# A nanobody interface on a gamma-glutamylcyclotransferase family protein

The nanobody covers a surface of loops and short helical stretches on its target, a gamma-glutamylcyclotransferase family protein. This surface includes a loop bearing phenylalanine and tryptophan, a run of glutamates, a cysteine-containing loop and an alanine-rich segment.

Target sequence: MSIYVFVYGTLRAGEINDLARAAAARGLPAASHVGPASVPGMLVDFGNWPGLIPVDDGRRVRGDVYRVDPAMIALLDEIEEYEPGKPGCFVRRTVSARLEGAATNALLRCEYYPIDPALRAAAVDIAGDDWIAHRLSRTKQDAR

Starting nanobody: EVQLVESGGGLVQAGGSLRLSCVASGIDISRAFMAWYRQPPGNERDWVATIYRDSTLYADSVKGRFTVSRDNAKNTLYLQMNSLEPEDTATYYCWDALRNIWGQGTLVTVSS

The predicted pose of the binder on its target:
Amino acid sequence: MSIYVFVYGTLRAGEINDLARAAAARGLPAASHVGPASVPGMLVDFGNWPGLIPVDDGRRVRGDVYRVDPAMIALLDEIEEYEPGKPGCFVRRTVSARLEGAATNALLRCEYYPIDPALRAAAVDIAGDDWIAHRLSRTKQDAR
Amino acid sequence: EVQLVESGGGLVQAGGSLRLSCVASGIDISRAFMAWYRQPPGNERDWVATIYRDSTLYADSVKGRFTVSRDNAKNTLYLQMNSLEPEDTATYYCWDALRNIWGQGTLVTVSS
Repeated sequence: MSIYVFVYGTLRAGEINDLARAAAARGLPAASHVGPASVPGMLVDFGNWPGLIPVDDGRRVRGDVYRVDPAMIALLDEIEEYEPGKPGCFVRRTVSARLEGAATNALLRCEYYPIDPALRAAAVDIAGDDWIAHRLSRTKQDAR
Repeated sequence: EVQLVESGGGLVQAGGSLRLSCVASGIDISRAFMAWYRQPPGNERDWVATIYRDSTLYADSVKGRFTVSRDNAKNTLYLQMNSLEPEDTATYYCWDALRNIWGQGTLVTVSS
């Protein structure tokens, strides 16, 4: 039995909470990369990690979809510090992710972790749609 | 009852330093999403800095001069302000964003 997860920030490959590395460290079945995708939303910058705020204005956030064992959800909830029914920064929700492929733009129902929109007031809006591109552009500027 | 109480404001000359404190009661700020805001005279509140877990973020106008930190044992948030400029004159507030709780503020006046 498989669950799909959309990741847009630190859980992406090569980022600090890389989902595949986290699964391996806990002895969980390997996550399967399905492909690049997007979901409705906008990004904010909290320094070490982004937040995704769902929006209805046509903006989309780029990320990746993984197929994971259901046990991975408990680990992701732990990483994101999500508890059902309690306030928290990241909240687990579902979304239809649009897969970005050469042949078709398929929709896939995914779990993901948007933030509480109130947190935008304590963050910096990201104009682009891709956390990794944003983070790399910041690193190049800071290295100056 | 949940309260945030700022202190450490005052009058300082340009180029000087101050450390602001925000003591929390009724909540545990060790994992909280906390921010500093400031309200210059006659203006709206402006975001200054954010801290969550081990991540910090700063407004461009204060980067390199201000440092946000927290002491979990004292349940206290700090804002270290160095190289102060007259445009840093404002009432400074701490904010728990998820609970939408503000302190009463502490006035900082930077003279030239």

Numbering is sequential along each chain and follows no antibody convention. All structures and outcomes here are computed, and none reflects a measured affinity.

In the starting model, binder F33 in CDR1 lies against target F46, C89, L119 and A122. CDR2 spans target F46 to W49 and reaches E81, while CDR3 meets the target around C89 and L119. Each mutant is built on and compared with the reference, the best design so far, which is initially the starting nanobody.

## The CDR2 and CDR3 loops

The first mutant carries D54S, at a CDR2 aspartate that only grazes target N48. It is predicted to bind about as well as the reference and is not kept. Binder S54 forms a backbone hydrogen bond with target N48, while binder R31 loses its salt bridge to target E81 and binder L98 leaves target D116. The aspartate appears to contribute little.

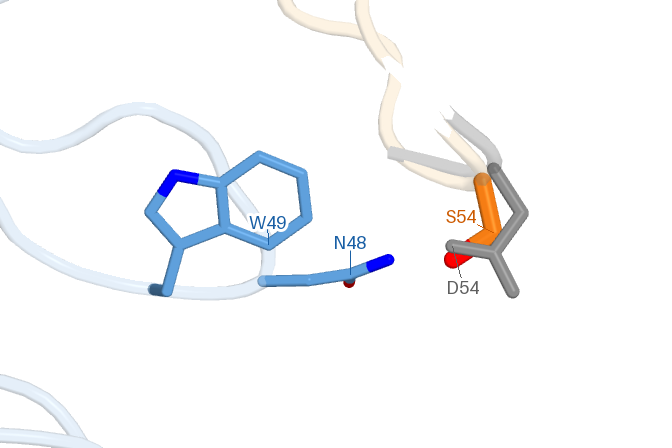
D54S beside target N48 and W49, with the old side chain in gray, the new one in orange and target residues in blue. Dashes in these pictures mark polar contacts in a single prediction; some don't hold up in repeat predictions, and the text doesn't count them.

R53T replaces the neighbouring arginine, which rests against target E81 and forms a salt bridge with it. This mutant is predicted to bind far more weakly, and the model cannot place it reliably. A short, neutral threonine presumably cannot supply the arginine's reach or charge.

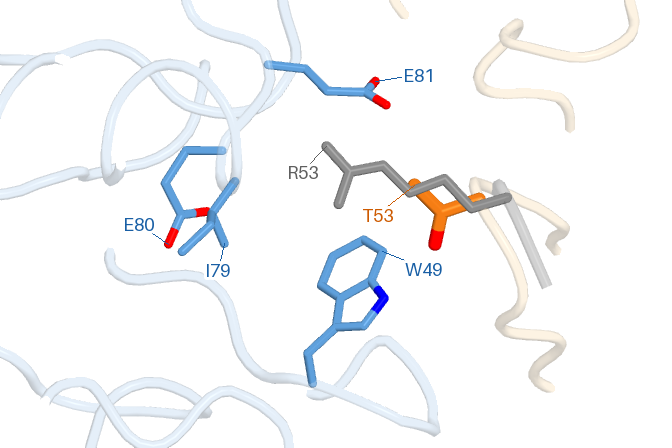
R53T overlaid on the reference pose, near target W49, I79, E80 and E81.

In CDR3, L98Y changes a leucine that touches target G88, C89, D116 and L119. The mutant is predicted to bind far better and becomes the reference. The tyrosine lies along target P87, G88 and C89. Binder Y52 also gains target F90, and binder R53 hydrogen-bonds to the backbone of target I79, although binder T50 and W95 lose packing against target A122 and A121, respectively. The gain may come from both the new loop contact and a better seating of CDR2.

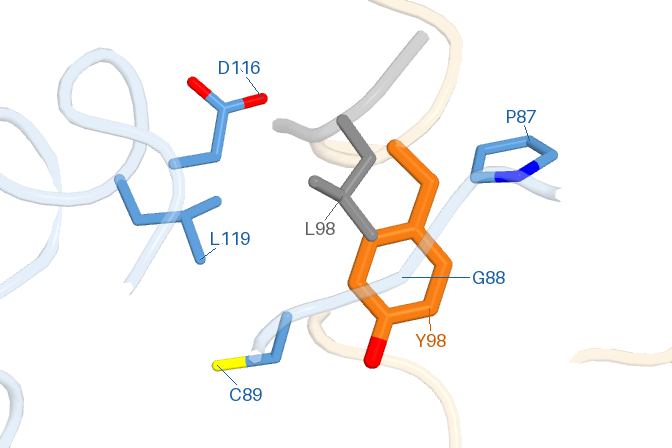
L98Y with target P87, G88, C89, D116 and L119.

## The surface between target F46 and V124

L57F puts an aromatic ring in place of a CDR2 leucine that contacts target F46, A123 and V124. Predicted binding is far worse, with no dependable arrangement of the complex. The ring may be too bulky for this space.

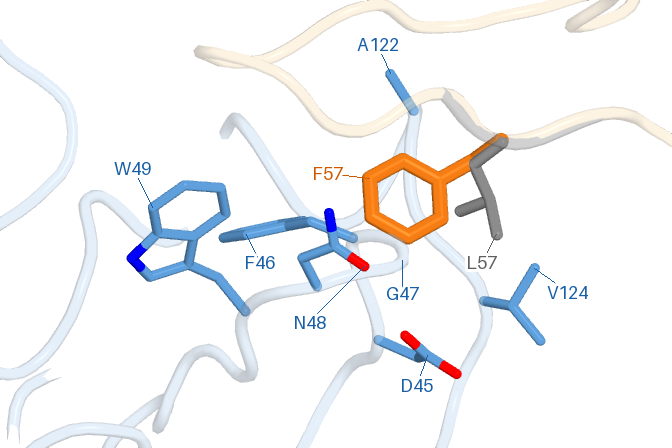
L57F overlaid on the reference pose, among target D45 to W49, A122 and V124.

The next mutant pairs L57I, at that same leucine, with Y98V, at the tyrosine lying along target P87 to C89. It is predicted to bind more tightly, and both substitutions enter the reference. Binder I57 touches target D45, F46 and V124. Binder V98 keeps the loop contacts and adds target L119, while binder W95 regains target A121. Compact branched side chains seem to suit both sites, though this comparison cannot divide the credit.

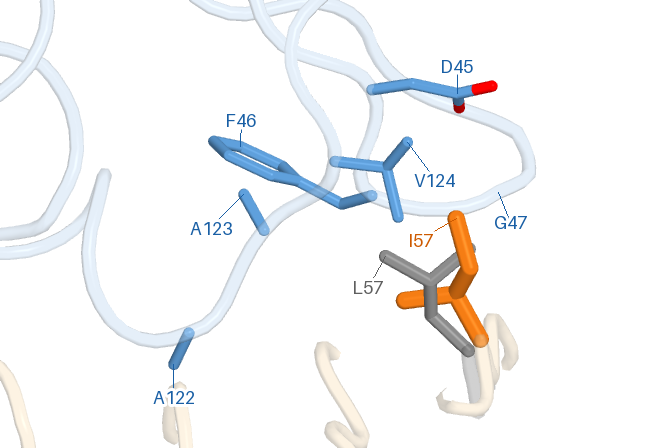
L57I with target D45 to G47 and A122 to V124.

I57L alone restores leucine where isoleucine meets target D45, F46 and V124. The reversion is predicted to bind worse, so I57 stays. Leucine trades target D45 for A123. Because the two side chains are isomers, the preference probably reflects shape, with isoleucine branching closer to the backbone.

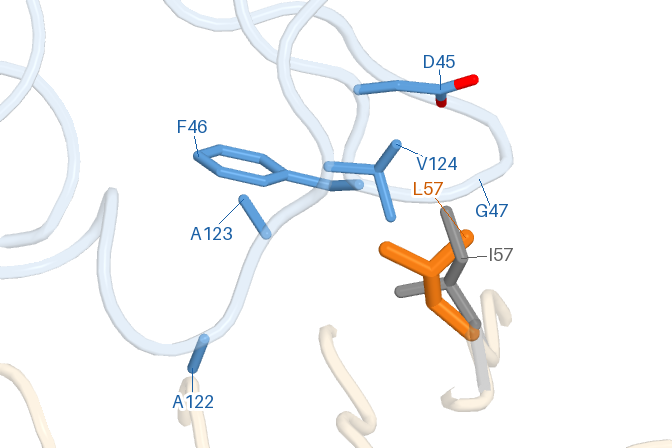
I57L with target D45 to G47 and A122 to V124.

## The central nonpolar patch and its borders

F33L and Y52F together alter two aromatic residues. Binder F33 touches target F46, C89, L119 and A122, and binder Y52 touches target F46, W49, C89 and F90. This mutant is predicted to bind better, and both substitutions are carried forward. Binder F52 keeps the tyrosine's partners, and L33 gives up only target C89. Among the accompanying shifts, binder T50 regains packing against target A122, binder I57 moves from target D45 to A123, and binder R53 loses its bond to target I79. Trimming the side chains may let this nonpolar patch fit more comfortably, but neither substitution is tested alone.

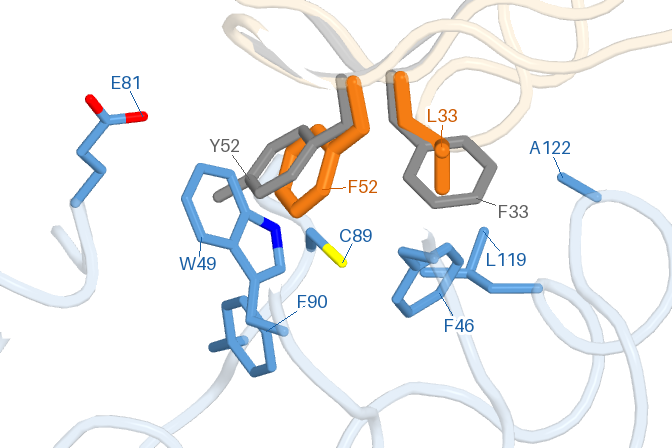
Y52F and F33L with target F46, W49, E81, C89, F90, L119 and A122.

R99P replaces a CDR3 arginine in marginal contact with target P87. The mutant is predicted to bind more weakly. Proline makes no lasting contact itself, but binder V98 loses target C89, binder W95 loses target A121, and packing around binder L33 shifts. Its constrained backbone may distort CDR3 and displace the residues that do touch the target.

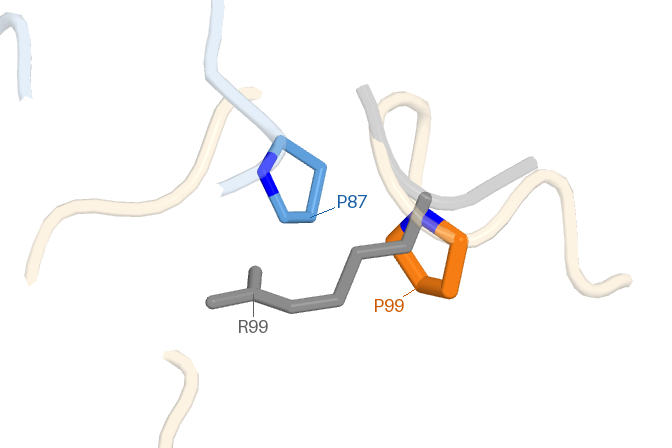
R99P beside target P87.

L33R and I57V change binder residues that share target F46, with the leucine also touching target L119 and A122 and the isoleucine target A123. Predicted binding falls sharply, and no reliable placement emerges. Burying a charge among nonpolar groups is a plausible cause, although the smaller valine may also contribute.

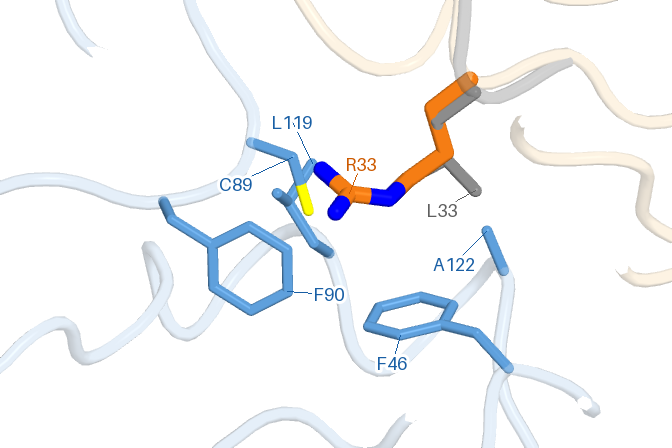
L33R overlaid on the reference pose, with target F46, C89, F90, L119 and A122.

R53L replaces an arginine that now lies against target W49, hydrogen-bonds to the E80 backbone and pairs with E81. This mutant is predicted to bind far worse. The nanobody adopts a different pose, with its L53 against target A106. As with threonine, the result suggests that the arginine's polar contacts help hold the binder in place.

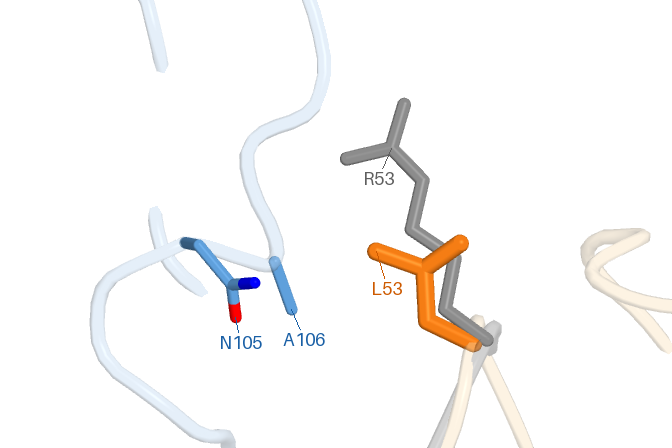
R53L near target N105 and A106, with the reference binder overlaid on the mutant's pose.

L33M comes with T50V. Binder L33 contacts target F46, L119 and A122, while binder T50 touches target A122 and hydrogen-bonds to its backbone. The mutant is predicted to bind far more weakly, and its position on the target is uncertain. Valine resembles threonine in shape but lacks the hydroxyl, so it could leave a buried backbone group without a partner. A poor fit of methionine is also possible.

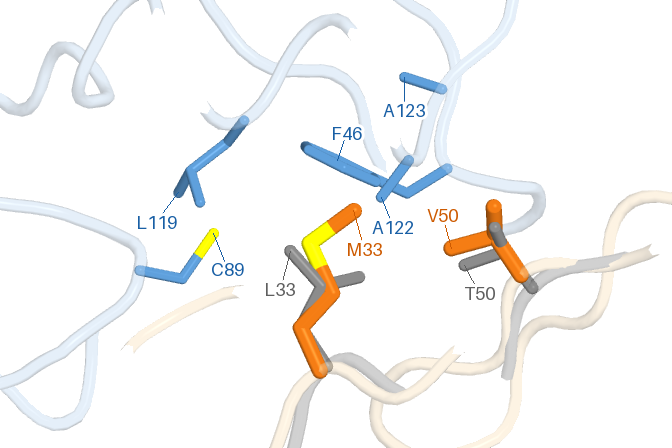
L33M and T50V overlaid on the reference pose, with target F46, C89, L119, A122 and A123.

## The CDR2 face and the CDR3 flank

S55P replaces a serine that touches target N48 and hydrogen-bonds to the backbone of F46 and N48. Binding is predicted to be far worse. Proline rests on target G47 and N48 without those bonds. Binder L33 also loses target L119 and A122, and binder I57 loses target A123. The missing hydroxyl and a stiffer turn probably unsettle the neighbouring packing.

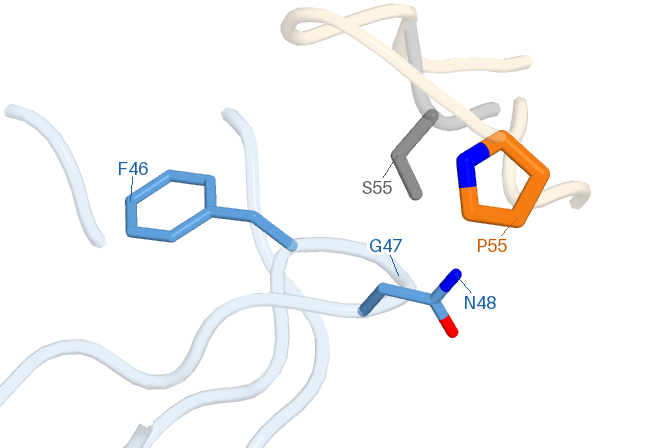
S55P with target F46, G47 and N48.

F52W and I57M alter the ring that meets target F46, W49, C89 and F90 and the isoleucine that meets target F46 and A123. The mutant is predicted to bind much more weakly. Binder W52 retains the same partners, and M57 spreads over target D45, F46, G47 and V124. Meanwhile, binder L33 exchanges target A122 for C89, and binder V98 loses target L119. The longer side chains may shift the binder, but the contacts do not readily explain so large a loss.

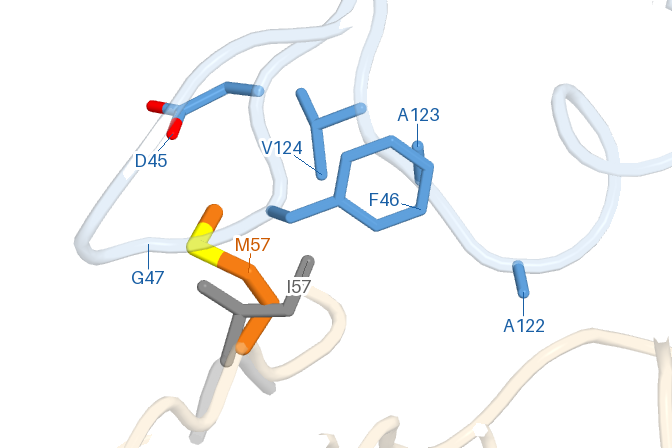
I57M with target D45 to G47 and A122 to V124.

R53F and V98D replace the arginine at target W49, E80 and E81 and the valine at target P87 to C89 and L119. The combination is predicted to bind far worse. In its altered pose, binder F53 has no consistent partner, and binder D98 hydrogen-bonds to target Y4 and R67. Either losing the salt bridge or bringing a carboxylate to a nonpolar site could disfavor the original arrangement.

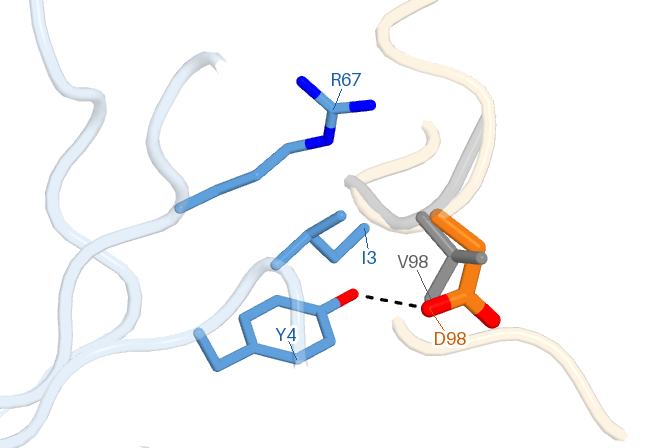
V98D near target I3, Y4 and R67, with the reference binder overlaid on the mutant's pose.

D54N neutralizes the aspartate that skims target N48 and W49. Predicted binding is essentially unchanged, and the reference keeps D54. Asparagine packs against target W49 without evident benefit. Together with the serine mutant, this suggests that the position does not need a negative charge.

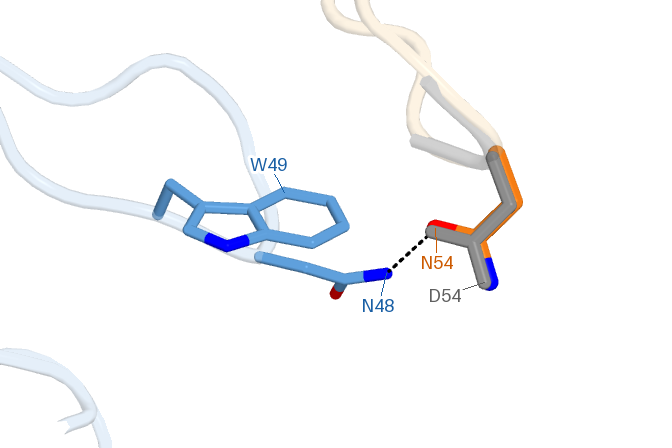
D54N beside target N48 and W49.

I57L and A97D change the isoleucine at target F46 and A123 and a CDR3 alanine in light contact with target L119 and A122. This mutant is predicted to bind far more weakly and yields no trustworthy pose. Leucine is already disfavored in an earlier reference, and aspartate may add the cost of placing a charge beside nonpolar side chains.

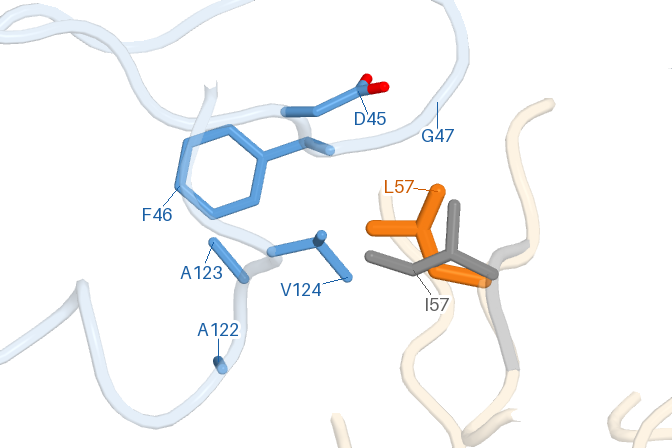
I57L overlaid on the reference pose, with target D45 to G47 and A122 to V124.

R53K and S55F replace the arginine at target W49, E80 and E81 and the serine bonded to target F46 and N48. The mutant is predicted to bind worse. Lysine still touches target W49 but, despite its charge, forms neither the salt bridge nor the backbone bond. Binder F55 covers target G47, N48 and W49 without hydrogen bonding. The added packing apparently fails to offset the lost polar contacts, though the share of each substitution is unknown.

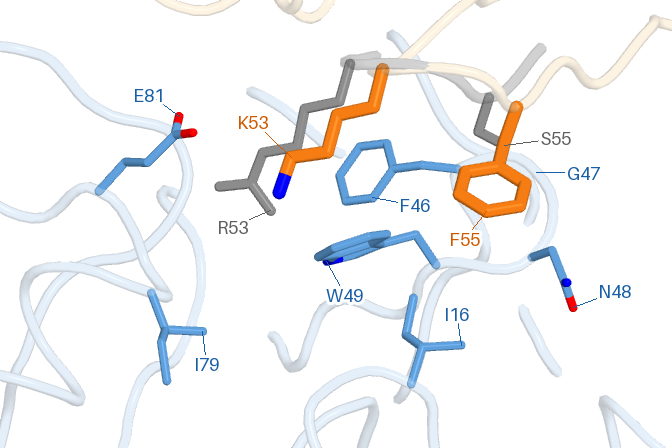
S55F and R53K with target I16, F46 to W49, I79 and E81.

F52Y and I57V add a hydroxyl to the ring at target F46, W49, C89 and F90 and shorten the side chain at target F46 and A123. Predicted binding is far weaker. Binder Y52 loses target F46, and binder V57 loses target A123. Tyrosine is tolerated in earlier references, so the size of the drop may reflect the valine or a combined loosening around target F46.

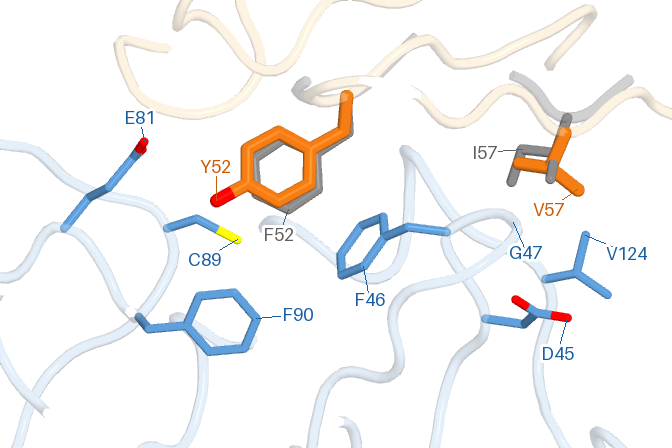
F52Y and I57V with target D45 to G47, E81, C89, F90 and V124.

## The whole interface

The best design carries F33L, Y52F, L57I and L98V. It is predicted to bind far better than the starting nanobody, and its interface is modelled with confidence.

Final nanobody: EVQLVESGGGLVQAGGSLRLSCVASGIDISRALMAWYRQPPGNERDWVATIFRDSTIYADSVKGRFTVSRDNAKNTLYLQMNSLEPEDTATYYCWDAVRNIWGQGTLVTVSS

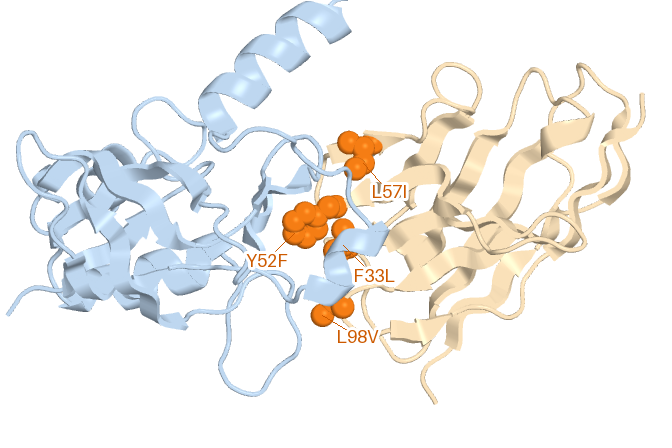
The final complex, with the target in pale blue, the binder in pale orange and side chains that differ from the start as orange spheres.

The predictions favor a closely fitted nonpolar core around target F46, formed by binder L33, F52 and I57. Leucine at 33 and phenylalanine at 52 are supported as a pair, whereas isoleucine at 57 is directly preferred to leucine. Binder position 98 favors an uncharged side chain that lies along target P87 to C89, as both tyrosine and valine do.

Around that core, the predictions favor specific polar partners. Binder R53 reaches target E81 and the E80 backbone, and the small hydroxyl side chains of binder S55 and T50 bond to the target backbone at F46 and N48 and at A122, respectively. The evidence is strongest for R53, while T50 is changed only in a double mutant. Binder position 54 accepts aspartate, serine or asparagine about equally.

Single substitutions argue against removing the binder's arginine at 53, placing phenylalanine at 57, or introducing proline at 55 or 99. Double mutants suggest, less certainly, avoiding charges at 33, 97 and 98, and avoiding a longer or shorter side chain in place of I57.